# Antibody variants against a YcgL domain protein

The target was the YcgL domain-containing protein IPK77_01640 from Gammaproteobacteria.

Target sequence: MKLITQIYRSKKEEGMYLYVRKDEGLTRIPDDLLKLFGKPEPAMVLVLTPEKKLAHAKADVVIEQIEEKGFYLQLPPRDQQDQEAKTIRSKNSKLSG

Starting antibody Fv, with heavy (HC) and light (LC) chains each numbered sequentially: VH: EVQLVQSGAEVKKPGSSVKVSCKASGGTFKYYVISWVRQAPGQGLEWMGAIPFFSGKANYAQKFQGRVTITADESTSTAYMELSSLRSEDTAVYYCARWLLNRYYFEYWGQGTLVTVSS VL: NFMLTQPHSVSESPGKTVTISCTRSSGKIRRNLLQWYQQRPGSAPTTVIYEGNKRPRGVPDRFSGSIDSSSNSASLTISGLKTEDEADYYCQSYDFSKDRMIFGGGTKLTVL

Predicted starting complex, target first:
């Protein structure tokens, strides 16, 4: 399975990204989330497969959420001290931002 | 290492209200979400509602709409659940649980707060 | 809303293997949105499986989770049963259309 994915960056909330189906764009994003996200800035287009390695997410999770609700929300990292101690071994790939 | 510490047990009369607090340790993060889940004696888990710290805008299970108010104070990492017009059927342990806005499982649970509603 | 249906109780002997099912009533079951919690008597629930098949740190590998798409169900499998595994077990998922958590009814596991 391949999913042509548009990634948007939030300028308002540094480190926040929205992943959507390119052909649907942002049409399925709730209004409250769009207010939080601010003006979307195109960051990249990516072809996702379940096996694709991403720096801050699992590709199969991203695909499932896009199919279910029309988007995947990537959050900024938590408190650096706390997050890095707990998540150091979770990464399989990096996502260029 | 993260703890969700809830306020102590309460005994209430029918028709009154109760407000339970839930304070999270381990720092603040505005994309944490607190859900409230209750469990009547001998019964299963029942989701009541949730509040993300970033918006302070709660959503509620339909069953509790109009009787429950969930609020949050991000600066203290504390969420509150207030249930009004109490009935004996509201006797339960009330749990808070924390999750991330984009991850849909509970990372940590509070210890629970027993609310007993008796005449 | 969809519902998650679990058997009310299951039992098995120490050292054996038990499987607890969780069936989604409508819409497709999603591995990455399916969790399992353990609740021992008098205690708060704790996570034993998240995102279908992942174990939190400290949960022994004799706990495993799986999805069967054809039956629209998830399974929690506990091998090498121990008396401390006697507890209530809940599956949980999320309903994006109603923006809420959904719990299964719970399964009482007895280890005899």

All structures and binding outcomes were computational predictions, and none was measured.

## Mutant 1

With aspartate in place of HC Tyr104 and glutamate in place of LC Phe96, predicted affinity decreased sharply from the start. HC Asp104 lost the tyrosine's hydrogen bond to target Lys69. LC Phe96 had rested against target Glu68 and Lys69, and its replacement set a negative charge beside that glutamate, probably causing repulsion.

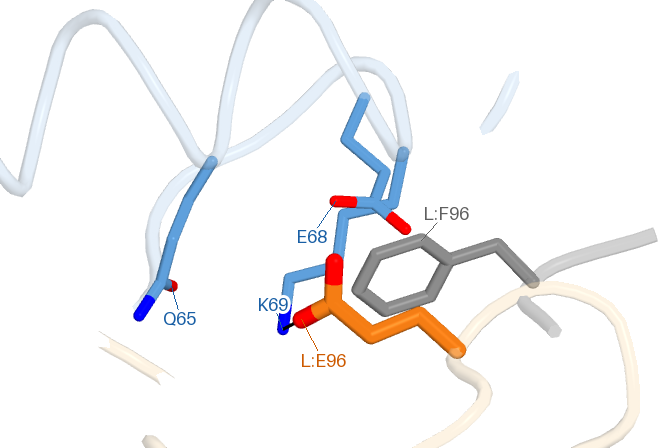
Glutamate (orange) in place of LC Phe96 (gray), with target Gln65, Glu68 and Lys69 (blue). These views use one predicted model apiece and draw its polar contacts as dashes; the text counts only contacts that most of the models share.

## Mutant 2

Glutamate in place of HC Phe29 and tyrosine in place of HC Lys57 lowered predicted affinity. The first edit removed packing against target Arg78, and the second traded a salt bridge to target Asp32 for simple packing. The start remained the working design.

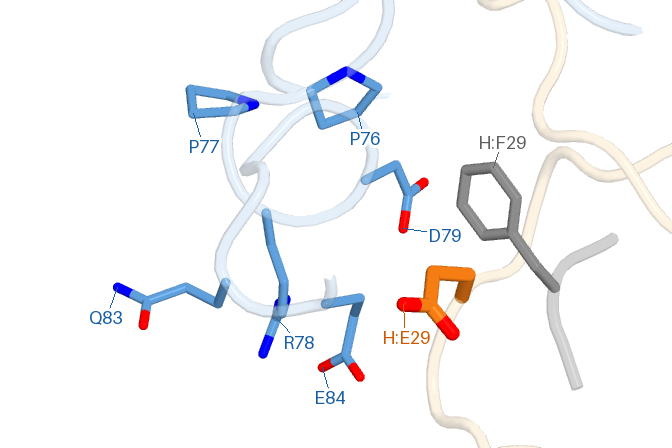
Glutamate in place of HC Phe29, near target Arg78 and Asp79.

## Mutant 3

This mutant carried arginine in place of HC Lys30, phenylalanine in place of HC Leu100, valine in place of HC Asn102 and glycine in place of LC Arg30. It was predicted to bind much more weakly.

The first two edits kept their contacts and added packing, so the others seemed likelier causes. HC Val102 could not reproduce asparagine's hydrogen bond to the target Leu73 backbone, and LC Gly30 gave up salt bridges to target Glu67 and Glu68.

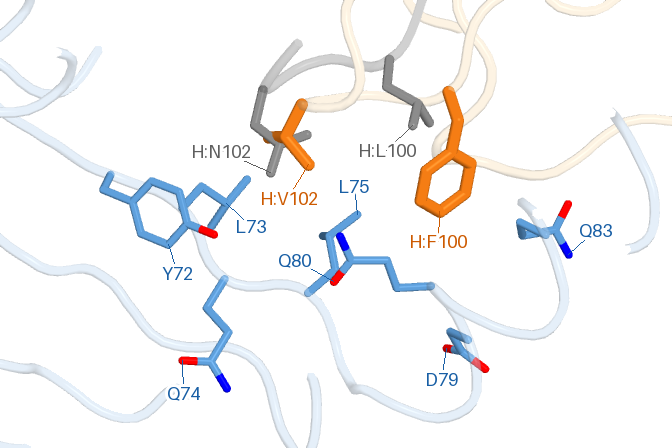
Valine in place of HC Asn102 and phenylalanine in place of HC Leu100, with target Leu73, Leu75 and Gln83.

## Mutant 4

Tryptophan in place of HC Phe54 and phenylalanine in place of HC Tyr108 left predicted affinity about level. Either ring at HC position 54 lay against target Leu36, while HC Tyr108 had only grazed target Lys86. Neither edit was kept.

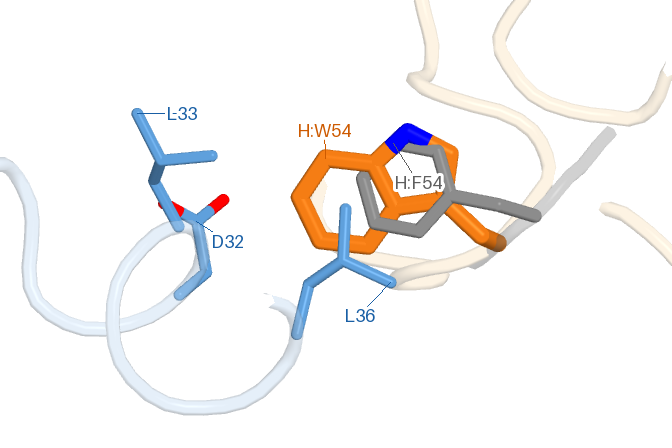
Tryptophan in place of HC Phe54, beside target Asp32, Leu33 and Leu36.

## Mutant 5

With proline in place of HC Asn102 and threonine in place of LC Arg30, the antibody was predicted to bind more weakly. Proline preserved packing against target Leu73 and Leu75 but lost the hydrogen bond to the former's backbone. Its own backbone bonded to target Lys69, which HC Tyr104 released. LC Thr30 touched target Glu68 without arginine's salt bridges.

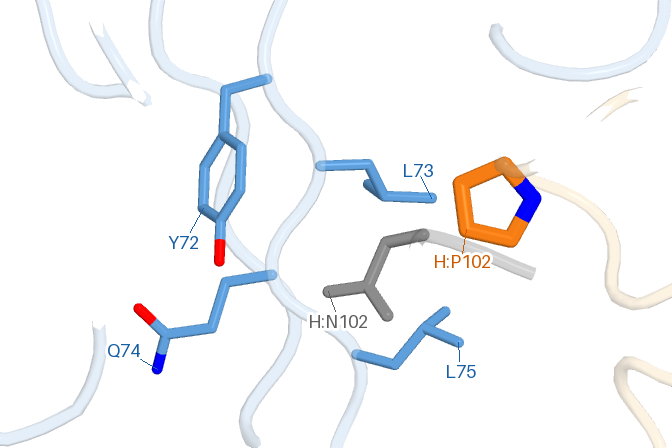
Proline in place of HC Asn102, alongside target Tyr72 through Leu75.

## Mutant 6

Asparagine in place of HC Trp99 and serine in place of LC Asn53 increased predicted affinity, and this became the working design. Neither position consistently touched the target before or after, so the effect was presumably indirect. The antibody shifted, bringing HC Lys30 against target Leu36 and HC Phe54 against target Leu33, while HC Arg103 gained a hydrogen bond to target Tyr72.

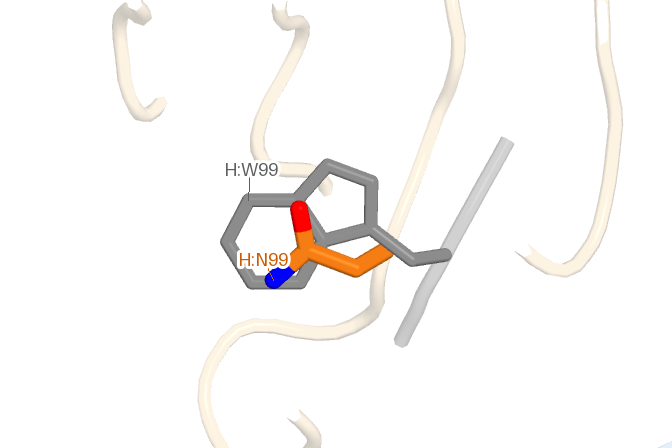
Asparagine in place of HC Trp99, with no target residue close enough to show.

## Mutant 7

With tyrosine in place of HC Arg98 and glutamate in place of HC Tyr104, predicted affinity decreased. Neither residue at HC position 98 held a contact. HC Glu104 formed a salt bridge with target Lys69, which apparently did not repay the loss of tyrosine's hydrogen bond there and its packing against target Gln65. Neighbouring hydrogen bonds to target Gln65 and Tyr72 also disappeared.

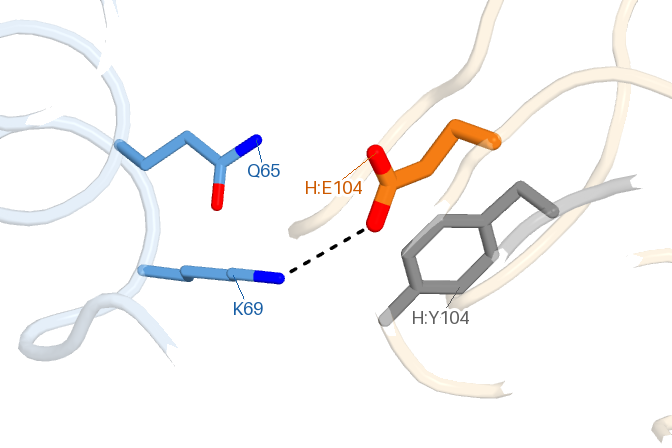
Glutamate in place of HC Tyr104, with target Gln65 and Lys69.

## Mutant 8

The edits were tryptophan in place of HC Phe54, aspartate in place of HC Ser55, alanine in place of HC Arg103 and tyrosine in place of LC Arg30. Predicted affinity fell steeply.

HC Asp55 sat near target Asp32, a likely repulsion, and HC Trp54 lacked phenylalanine's contact with target Leu33. HC Ala103 lost a hydrogen bond to target Tyr72 and a salt bridge to target Asp82. LC Tyr30 still met target Glu64 and Glu68, but without salt bridges. Overall, a more negative binder plausibly suited this acidic surface poorly.

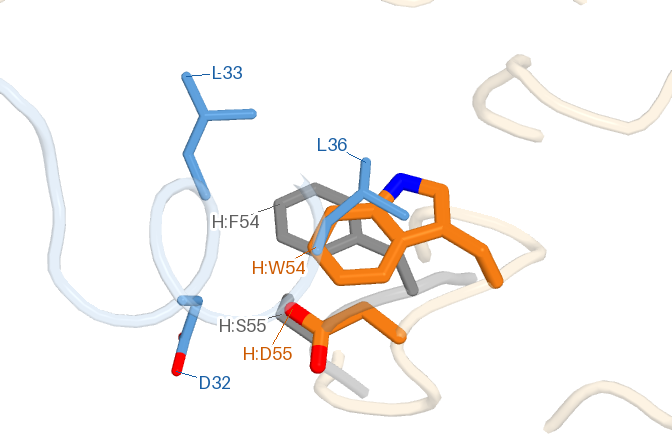
Tryptophan in place of HC Phe54 and aspartate in place of HC Ser55, with target Asp32, Leu33 and Leu36.

## Mutant 9

Glycine in place of LC Arg30 and tyrosine in place of LC Arg55 gave a mutant predicted to bind more tightly, and both edits entered the working design. LC Tyr55 reached target Arg89 from a previously idle position. Glycine gave up salt bridges, but the backbones of LC Arg31 and LC Asn32 now hydrogen-bonded to target Glu64, perhaps helped by a more flexible loop. This suggested that the same glycine alone had not explained mutant 3.

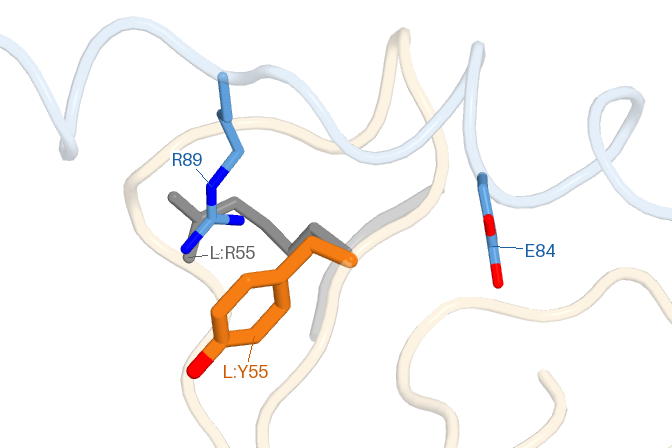
Tyrosine in place of LC Arg55, near target Glu84 and Arg89.

## Mutant 10

Tyrosine in place of LC Asn32 and serine in place of LC Arg57 decreased predicted affinity. The bulkier LC Tyr32 still engaged target Asp60 and Val61 but lost the hydrogen bonds to target Glu64. That seemed the likelier cost, since LC Arg57 had only brushed target Ala85.

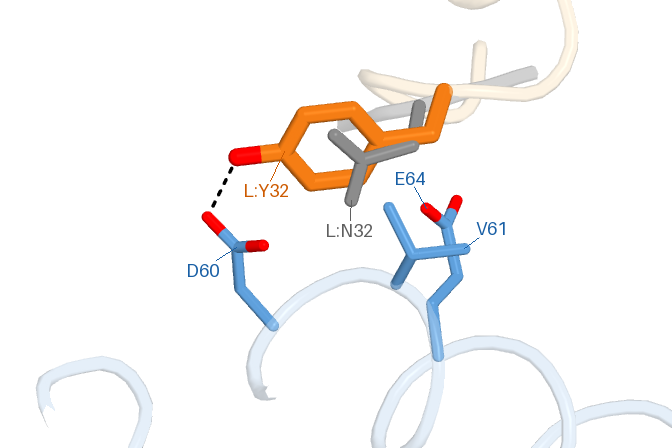
Tyrosine in place of LC Asn32, with target Asp60, Val61 and Glu64.

## Mutant 11

This mutant combined valine in place of HC Asn102, threonine in place of HC Arg103, phenylalanine in place of LC Leu33 and arginine in place of LC Tyr55. It was predicted to bind far more weakly.

HC Asn102 had hydrogen-bonded to target Gln65, Tyr72, Gln80 and the Leu73 backbone. Valine kept only the packing, a plausible cause that echoed mutant 3. HC position 103 stayed marginal, LC Phe33 exchanged target Glu68 for Gln65, and LC Arg55 lost touch with target Arg89.

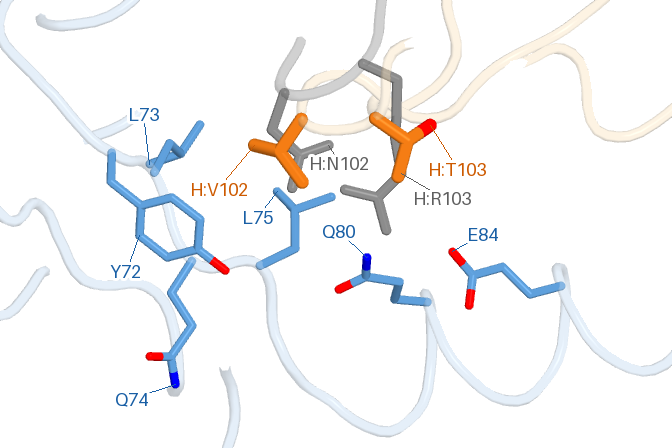
Valine in place of HC Asn102 and threonine in place of HC Arg103, with target Tyr72, Leu73, Leu75 and Gln80.

## Mutant 12

With histidine in place of HC Lys57 and threonine in place of HC Tyr104, predicted affinity was essentially unchanged, and the working design stood. Histidine held target Asp32 by a hydrogen bond instead of a salt bridge. Threonine lost the bond to target Lys69, suggesting that the tyrosine was dispensable and that mutants 1 and 7 had suffered more from added negative charge or their accompanying edits.

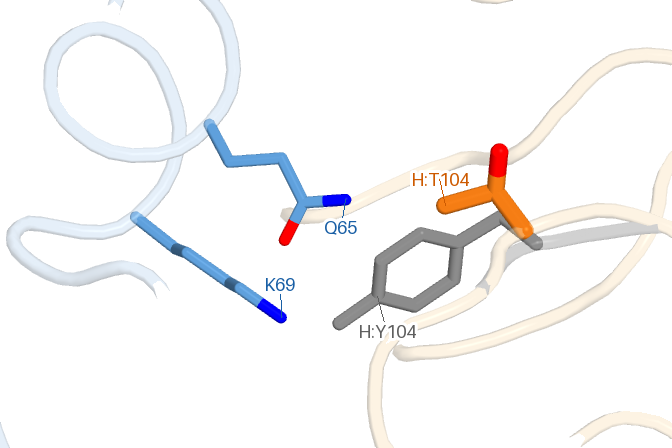
Threonine in place of HC Tyr104, near target Gln65 and Lys69.

## Mutant 13

Leucine in place of HC Tyr108 and glutamine in place of LC Tyr50 made little difference to predicted affinity, and neither was retained. HC position 108 stayed out of contact, while the LC framework edit removed packing against target Gln83. New HC contacts with target Arg78 and Leu36 may have offset this and losses at target Asp79 and Asp32.

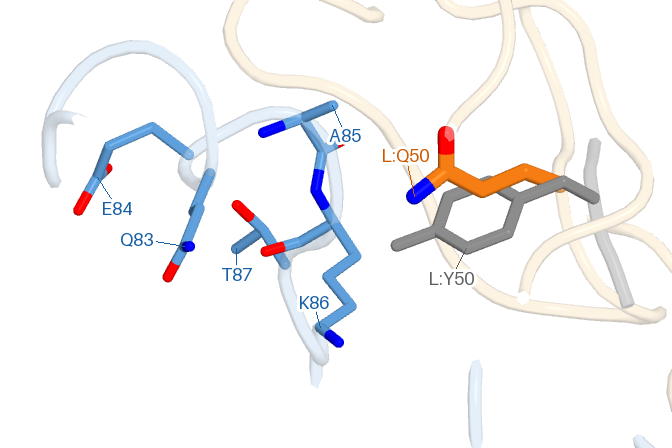
Glutamine in place of LC Tyr50, beside target Gln83 through Thr87.

## Mutant 14

Carrying histidine in place of HC Thr28 and serine in place of HC Leu101, this mutant was predicted to bind more weakly. Histidine kept the hydrogen bond to target Asp79 and added packing. The small, polar serine was the likelier cause, since it scarcely reached target Leu73, where leucine had made a hydrophobic contact.

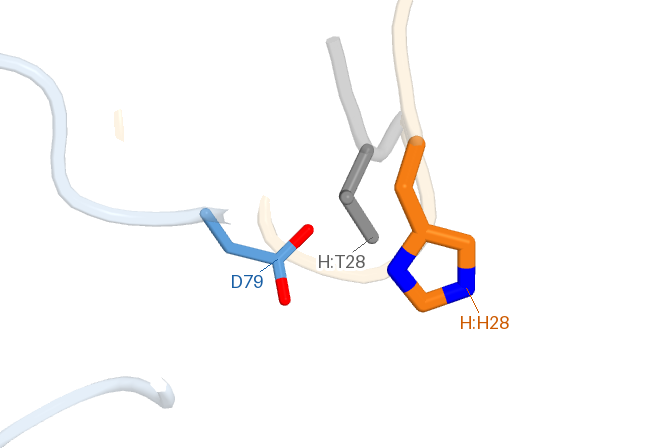
Histidine in place of HC Thr28, with target Asp79.

## Mutant 15

The edits were histidine in place of HC Ser55, threonine in place of HC Arg103, methionine in place of HC Glu107 and arginine in place of LC Tyr55. Predicted affinity increased, making this the working design.

Methionine removed a negative charge near target Asp82, plausibly relieving repulsion, though no mutant isolated it. HC His55 still lay against target Asp32, HC Thr103 stayed marginal, and LC Arg55 let go of target Arg89. As the antibody shifted, LC Asn32 gained a hydrogen bond to target Lys58 and LC Glu51 met target Val61.

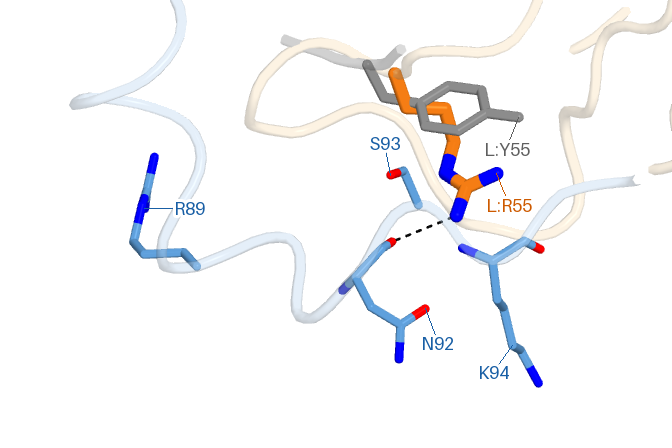
Arginine in place of LC Tyr55, with target Arg89 and Asn92 through Lys94.

## Mutant 16

With isoleucine in place of HC Leu101 and histidine in place of LC Asn32, predicted affinity decreased. Isoleucine kept contact with target Leu73 and added target Leu75. Histidine lost asparagine's side-chain hydrogen bonds to target Lys58 and Glu64, and neighbouring LC Arg31 lost its salt bridge to target Asp60. The disturbed polar network was the more probable explanation.

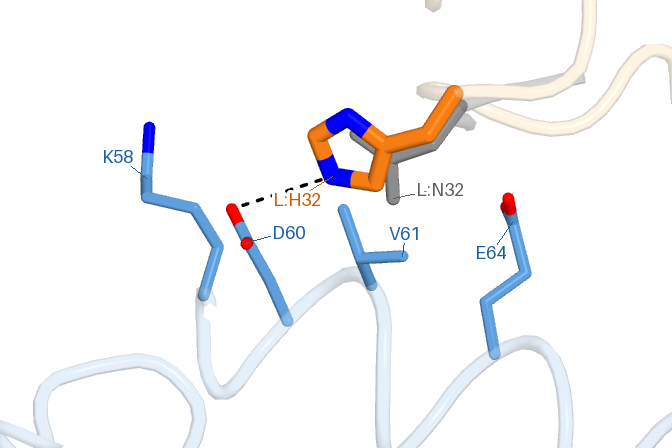
Histidine in place of LC Asn32, with target Lys58, Asp60, Val61 and Glu64.

## The overall best and what the target favored

Mutant 15 was the overall best, with a confidently modelled interface and predicted affinity far above the start. It differed from the start by HC His55, Asn99, Thr103 and Met107, and LC Gly30 and Ser53.

Final sequence: VH: EVQLVQSGAEVKKPGSSVKVSCKASGGTFKYYVISWVRQAPGQGLEWMGAIPFFHGKANYAQKFQGRVTITADESTSTAYMELSSLRSEDTAVYYCARNLLNTYYFMYWGQGTLVTVSS VL: NFMLTQPHSVSESPGKTVTISCTRSSGKIGRNLLQWYQQRPGSAPTTVIYEGSKRPRGVPDRFSGSIDSSSNSASLTISGLKTEDEADYYCQSYDFSKDRMIFGGGTKLTVL

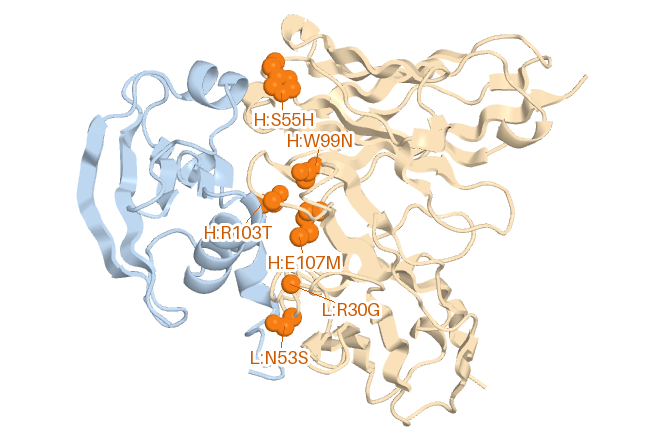
The final complex, with the target pale blue, the binder pale orange and side chains differing from the start as orange spheres.

The predictions favored hydrophobic side chains against the target's leucines: HC Leu100 and Leu101 against target Leu75 and Leu73, and an aromatic ring at HC position 54 against target Leu36. They also favored compact hydrogen-bonding residues, with HC Asn102 at the target Leu73 backbone and LC Asn32 among target Lys58, Asp60 and Glu64. Every mutant replacing either asparagine lost predicted affinity, although each carried other edits.

Around these positions, the predictions favored positive or polar partners for the target's acids, such as LC Arg31 at target Asp60 and lysine or histidine at HC position 57 for target Asp32. The changes to avoid appeared to be bulkier rings at LC position 32, a small polar residue at HC position 101, nonpolar replacements at HC position 102, and acidic side chains at HC position 104 or facing target Asp32, Glu68 or Asp82.